Scientist: The target is a halobacterial output domain-containing protein from Haloarculaceae, possibly just one domain of it, and the binder is a 93-residue minibinder.

Target: MHTAPDASSTTPDLSTTLEKTDSVAETVVRAVAAVEDDPIEALPPLTTAVDPDALAALFGSETVGHVSFTYYGHTVVVSSSDDIAVY

Starting design: GYFSDFPGKYKVKLDIDEDYISAYTEDEDGNYIDASFDKKKAKRFVIPGPADQSFAILTLISDDEYELSFNGYTYIVDKDDLEDVIKELLFAQ

Co-folded model of the target and the binder:
């Protein structure tokens, strides 16, 4: 089984819902920067961890699932249901 | 243990079965990307490549047939060939 969350998974450091007008890439970067209490400019570009267009493709009709990846020392989970969690 | 289906920079595992499509890559430092999608509830699946690489979109056409979109090109792929085609397009070094 790949890294699908289970009922015993830990609570994320930050959890947020993607707003309709927000870029998923910008939201991930802001969320991780907030968890680290760093300015956004201090973080590496998201593309070093995952193709941001792949994350954006999660949000469309007829996709049900999630992408989990390592970014700036955190596990980030992006769900097709517009939820973003940073662990 | 790591999953390893390719020699080179990445450990890669593709699981394409009746219920799920999932793709996992891990680099030498333990950084990973893992995607998982429910085939019973959806027709469209996002398969990311390794970091700073492109991705593919799979669309379920019928029980045995998928449309794969990658870098502006479209392929029609039977389910039995799907894993090999994805590995060649996204994960070959």
């Amino acid at each position: 089984m790949h890294t699908a969350p289970d009922a015993s998974s830990t609570t994320p450091d930050l959890s947020t819902t993607l707003e309709k007008t927000d870029s998923v890439a910008e939201t991930v970067v802001r969320a991780v920067a907030a968890v680290e209490d760093d300015p956004i400019e201090a973080l590496p570009p998201l593309t070093t961890a995952v193709d941001p267009d792949a994350l954006a493709a999660l949000f469309g009709s007829e996709t049900v699932g999630h992408v989990s990846f390592t970014y700036y020392g955190h596990t980030v989970v992006v769900s097709s249901s517009d939820d973003i969690a940073v662990y | 243990g790591y999953f390893s289906d390719f020699p080179g920079k990445y450990k890669v595992k593709l699981d394409i079965d009746e219920d799920y499509i999932s793709a996992y890559t891990e680099d030498e430092d333990g950084n990973y990307i893992d995607a998982s999608f429910d085939k019973k509830k959806a027709k469209r699946f996002v398969i990311p490549g390794p970091a700073d690489q492109s991705f593919a979109i799979l669309t379920l056409i019928s029980d045995d047939e998928y449309e794969l979109s990658f870098n502006g090109y479209t392929y029609i792929v039977d389910k039995d060939d799907l894993e090999d085609v994805i590995k060649e397009l996204l994960f070959a070094q």

How does the binder sit?

Colleague: Its third strand pairs with the target's backbone at Val64, His66, Ser68 and Thr70. Its fourth and fifth strands lie against the target helix bearing Ala54 and Ala57, and a loop reaches the target's Thr47 to Ala49. All structures and outcomes here are computed, and none is confirmed by experiment.

Scientist: The first step is Ala51→Pro, in the binder loop resting on the target's Thr48 and Ala49. What happens?

Colleague: Computed binding goes down sharply, and the binder has no reliable placement. Proline restricts the backbone and may distort a loop whose next residue, Asp52, hydrogen-bonds to the target's Thr47.

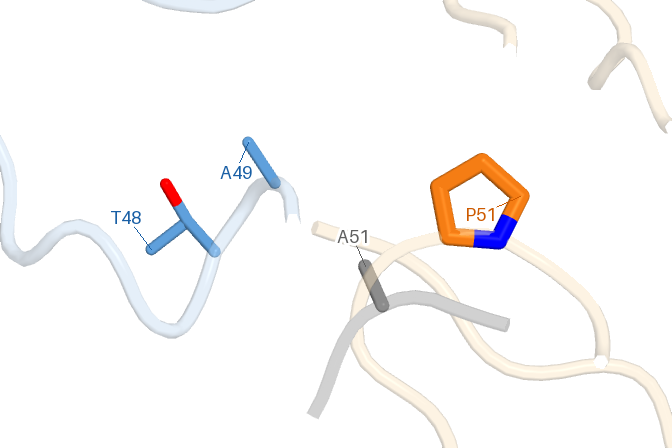
Ala51→Pro beside the target's Thr48 and Ala49, with the old side chain gray, the new one orange and target residues blue. Each close-up shows one of several predicted models, with close polar atoms joined by dashes; the discussion ignores those that don't recur across predictions.

Scientist: What about Ala42→Ser, at a loop position touching the target's Thr63 and Val64?

Colleague: That is a better predicted binder and becomes the working design. Ser42 hydrogen-bonds to the backbone of Val64. A small polar side chain seems to suit this exposed backbone, even though a few contacts elsewhere drop away.

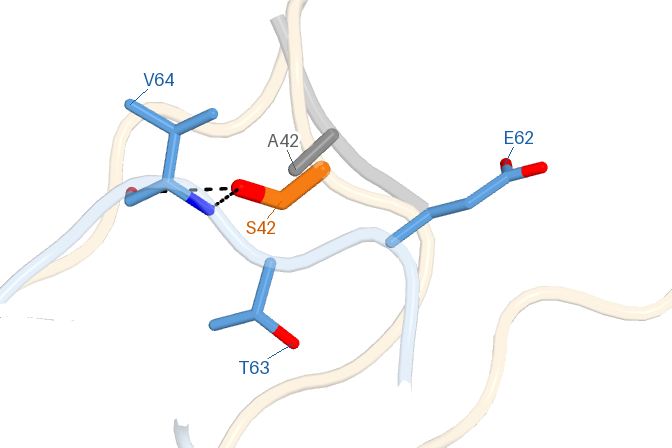
Ala42→Ser with the target's Glu62, Thr63 and Val64.

Scientist: The binder's Phe37, on the third strand, lies against the target's Leu58, Thr63 and Gly65. How does Phe37→Asp fare?

Colleague: It is strongly disfavored by the calculation. The binder sits differently, and Asp37 finds no lasting partner. A short, charged group is probably ill suited to the largely nonpolar patch the ring covers.

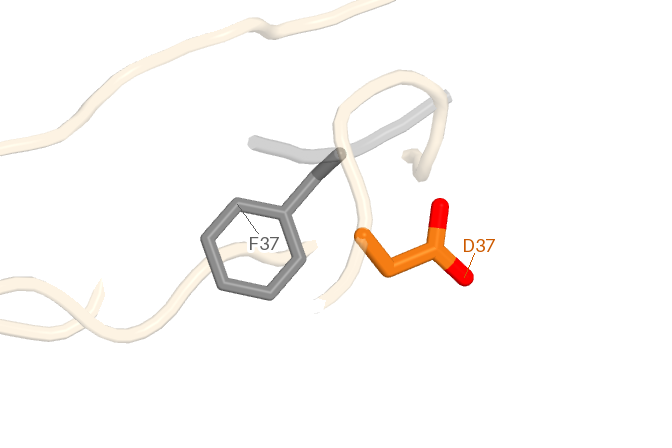
Phe37→Asp, with the earlier binder overlaid on the variant's pose and no target residue near enough to draw.

Scientist: And Ile33→Leu, on the same strand, where isoleucine touches the target's Val50?

Colleague: It is predicted to bind worse. Leu33 keeps Val50 and adds the target's Phe69, while the binder's Tyr32 loses its packing against Thr70. Those contacts don't clearly explain the drop, though isoleucine's greater preference for strands may matter.

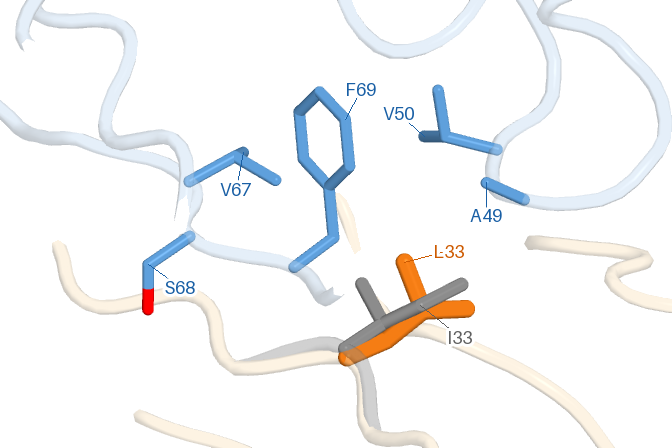
Ile33→Leu among the target's Ala49, Val50, Val67, Ser68 and Phe69.

Scientist: Next come Phe37→Ile and Lys43→Met together. The ring covers the target's Leu58, Thr63 and Gly65, and the loop lysine has a salt bridge and a backbone hydrogen bond with its Glu62.

Colleague: The pair is far inferior by the score, and the binder's position becomes uncertain. An aromatic ring and a charge pair go at once, so either loss could be responsible.

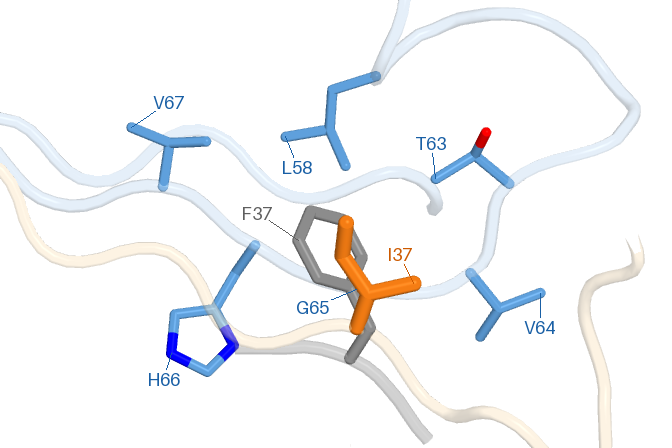
Phe37→Ile near the target's Leu58 and Thr63 to Val67.

Scientist: What does Phe37→Leu do alone, at that same patch?

Colleague: It makes a much poorer predicted binder. Leu37 still touches Thr63 and Gly65 but misses Leu58. Being hydrophobic is apparently not enough: the site seems to need the ring's reach and flat face.

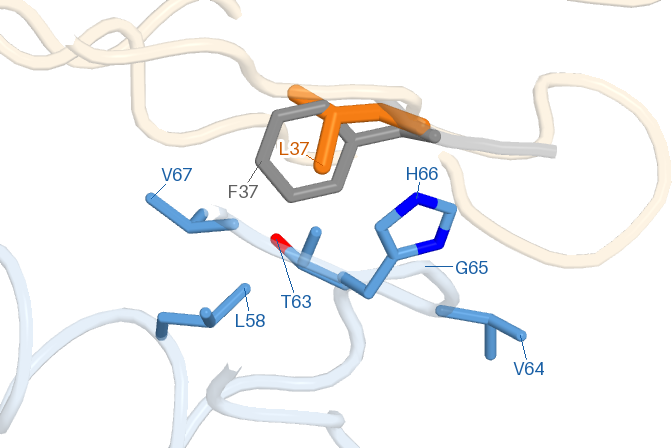
Phe37→Leu near the target's Leu58 and Thr63 to Val67.

Scientist: Now Tyr32→Asn with Ala35→Gln, both on the third strand. The tyrosine lies across the target's Ser68 to Thr70, pairs with Thr70's backbone and hydrogen-bonds to Thr75. The alanine only grazes its His66 and Val67.

Colleague: Computed binding goes down steeply, with no dependable docking. Asparagine gives up the ring's broad surface, and glutamine may crowd the paired strands. This step can't separate the two effects.

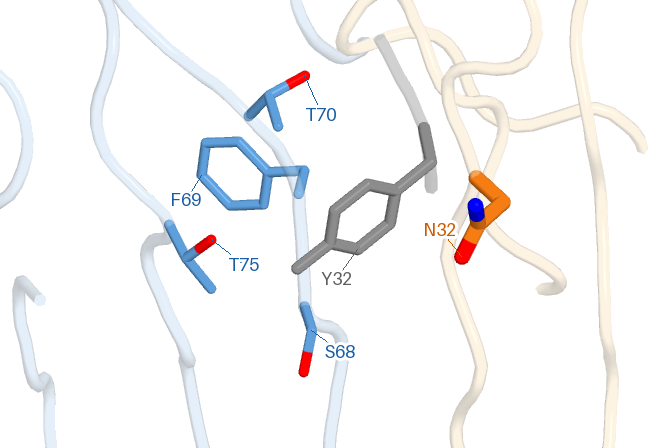
Tyr32→Asn, overlaid on the earlier pose, with the target's Ser68, Phe69, Thr70 and Thr75.

Scientist: How about Ala35→Val alone, at that light contact with His66 and Val67?

Colleague: Predicted binding is about the same, so the working design keeps alanine. Val35 does rest against Val67, and contacts grow around the target's Ala57, Leu58 and Thr63. The binder's Tyr32 and Ile33 lose some packing, however, which may cancel the gain.

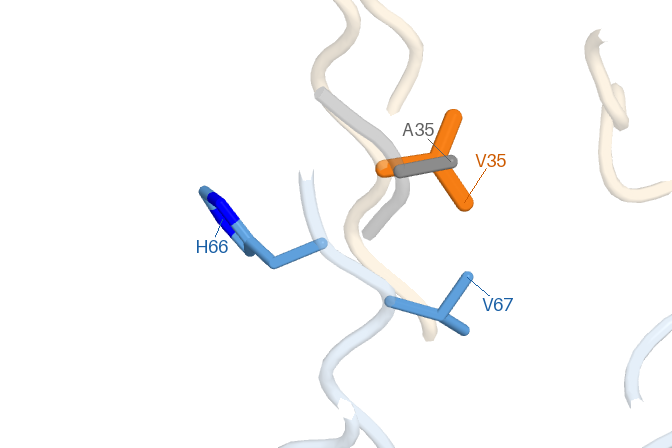
Ala35→Val beside the target's His66 and Val67.

Scientist: The binder's Asp34 meets the target's Ser68 only backbone to backbone. What comes of Asp34→Glu?

Colleague: It is favored by the calculation and joins Ser42 in the working design. The backbone bond remains, and the binder's Phe55 regains a contact with the target's Ala57. Glu34 shows no new contact of its own at this step, so the reason is unclear. Glutamate does generally fit strands better than aspartate.

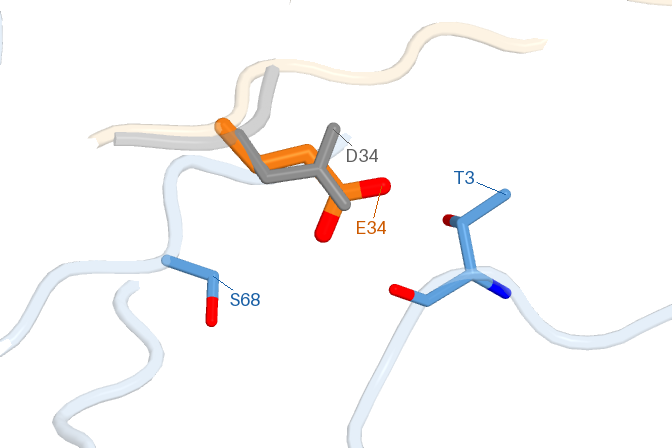
Asp34→Glu with the target's Thr3 and Ser68.

Scientist: Take Ile33→Gln with Pro48→Arg. The isoleucine touches the target's Val50, and the proline, on the fourth strand, touches its Ala54 and Val67.

Colleague: That variant is predicted to bind far worse, and it finds no convincing position on the target. Both substitutions put polar groups against nonpolar residues, which is plausibly costly, but neither can be singled out.

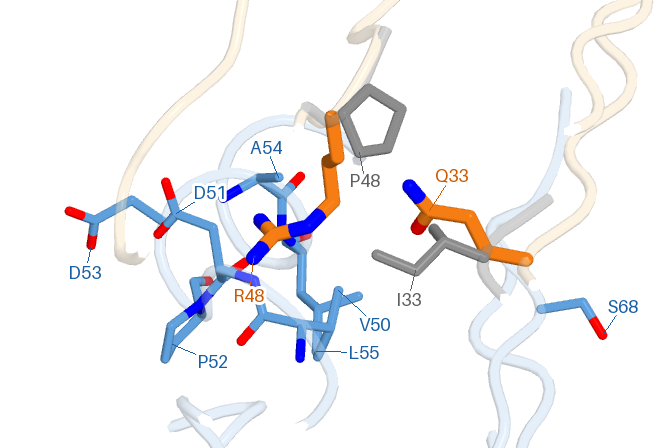
Pro48→Arg and Ile33→Gln, overlaid on the earlier pose, with the target's Val50 to Leu55 and Ser68.

Scientist: And Ala35→Ser, where the methyl group just brushes the target's His66 and Val67?

Colleague: It is inferior by the score. Ser35 makes equally little contact, while the binder's Ile33 gains Phe69 and its Phe55 loses Ala57. The hydroxyl finds no hydrogen-bond partner on the target, so it may cost something to bury.

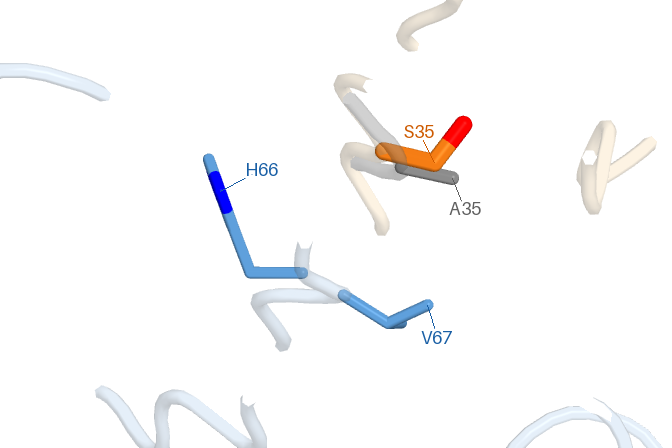
Ala35→Ser beside the target's His66 and Val67.

Scientist: The binder's Asp38, on the third strand, touches the target's Val64 and pairs with its backbone. What about Asp38→Val?

Colleague: Computed binding goes down heavily, and the complex can no longer be modelled with confidence. Valine could make the same backbone bond, so the contacts don't explain this. Perhaps aspartate helps shape the loop that follows.

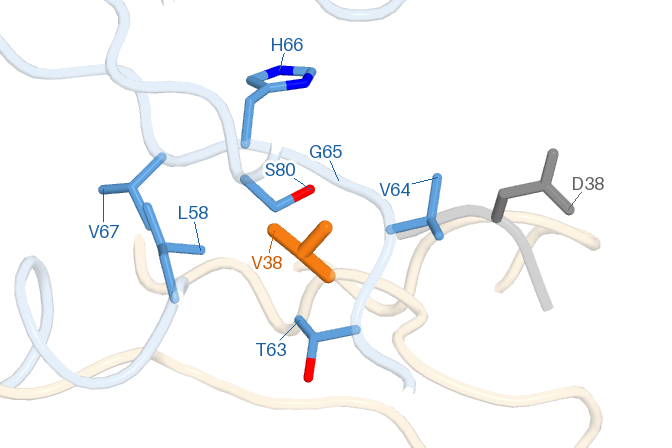
Asp38→Val, overlaid on the earlier pose, with the target's Leu58, Thr63 to Val67 and Ser80.

Scientist: How does Ala35→Phe do, in place of alanine's faint contact with His66 and Val67?

Colleague: It is a far poorer predicted binder, with no settled placement. Since valine is tolerated, the likely problem is a ring too bulky for the space.

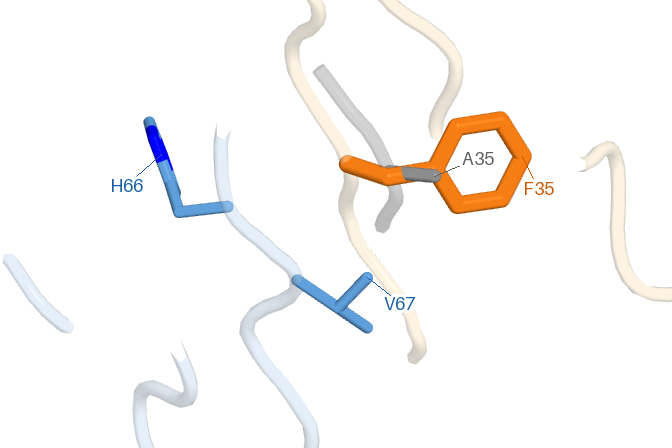
Ala35→Phe beside the target's His66 and Val67.

Scientist: Next is Asn31→Gln with Arg44→Leu. The asparagine, on the third strand, hydrogen-bonds to the target's Thr70. The arginine, on the fourth, bonds to its Thr63 and the backbones of Ala57 and Glu62.

Colleague: The pair is disfavored by the calculation. Gln31 keeps the bond to Thr70. Leu44 touches Ser61 and retains a backbone bond to Thr63, but the other hydrogen bonds vanish, and the binder's Phe37 loses Thr63. Removing arginine looks the likelier cause, though neither substitution is tested alone.

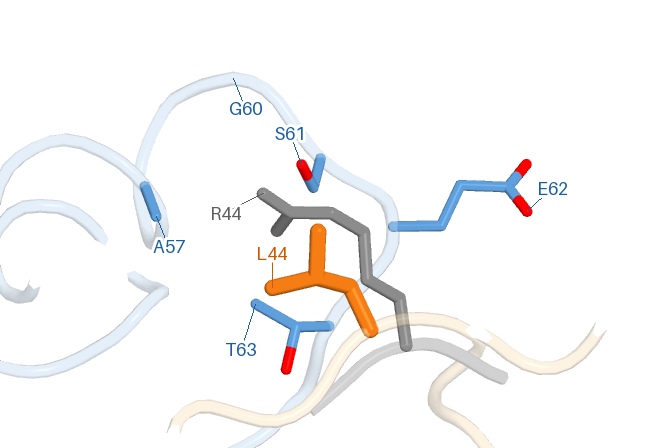
Arg44→Leu with the target's Ala57 and Gly60 to Thr63.

Scientist: What about Tyr32→Phe with Phe55→His? The tyrosine covers the target's Ser68 to Thr70 and hydrogen-bonds to Thr75. The phenylalanine, on the fifth strand, rests on its Asp53, Ala54 and Ala57.

Colleague: Together they are superior by the score, and both enter the working design. Phe32 keeps the backbone pairing and now leans on Thr75 without the hydrogen bond. His55 gives up Ala57, stays against Asp53 and Ala54, and forms hydrogen bonds with the target's Asp51. A polar ring plausibly suits that acidic spot. The binder's Glu34 also gains a side-chain bond to Ser68, while its Asn31 trades a bond to Thr70 for packing. The credit belongs to the pair.

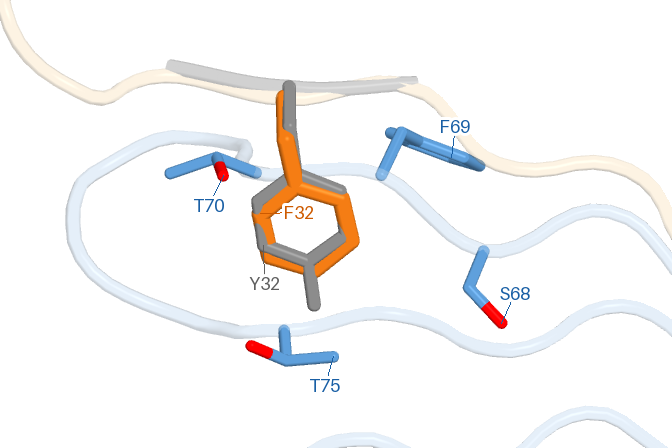
Tyr32→Phe with the target's Ser68, Phe69, Thr70 and Thr75.

Scientist: And Ile57→Val, on the binder's fifth strand, where isoleucine hardly reaches the target's Ala57?

Colleague: Computed binding is essentially unchanged, so isoleucine stays. Val57 is just as marginal a contact, which probably explains why losing one carbon matters so little.

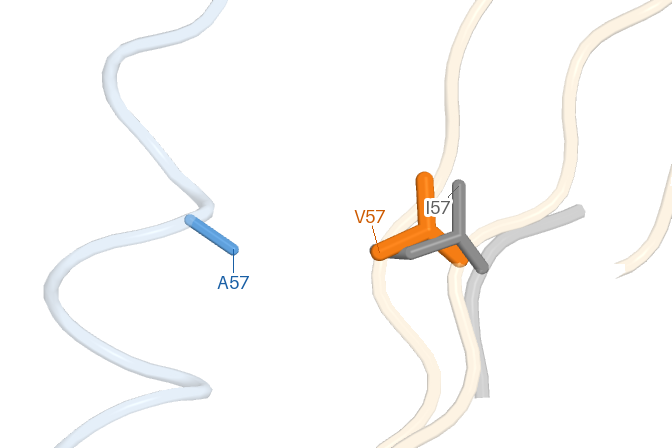
Ile57→Val beside the target's Ala57.

Scientist: Which design comes out best overall?

Colleague: The one carrying Tyr32→Phe, Asp34→Glu, Ala42→Ser and Phe55→His. It is predicted to bind far better than the start, with a confidently modelled interface.

Final design: GYFSDFPGKYKVKLDIDEDYISAYTEDEDGNFIEASFDKKKSKRFVIPGPADQSHAILTLISDDEYELSFNGYTYIVDKDDLEDVIKELLFAQ

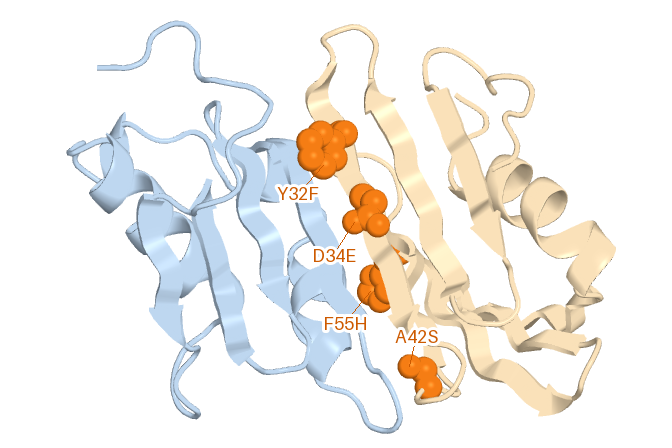
The whole final complex, with the target pale blue, the binder pale orange and side chains that differ from the start as orange spheres.

Scientist: So what does this target want from a binder?

Colleague: The predictions favor a strand that pairs with the target's Val64 to Thr70 through binder positions 32, 34, 36 and 38. Along it, they favor phenylalanine at 37 to reach the target's Leu58, an aromatic ring at 32, isoleucine at 33 against Val50, and glutamate at 34, which in the final design bonds to His66 and Ser68. Position 35 does best small and nonpolar, as alanine or valine.

Beyond that strand, the favored design has serine at 42, lysine at 43 and arginine at 44 to engage the target's Glu62 to Val64. It keeps proline at 48 against Val67 and has histidine at 55 beside Asp51. The evidence for 32, 43, 44, 48 and 55 comes only from paired substitutions, so it is less firm.

The calculations argue against shrinking or charging the side chain at 37, leucine at 33, bulk or a hydroxyl at 35, valine at 38 and proline at 51.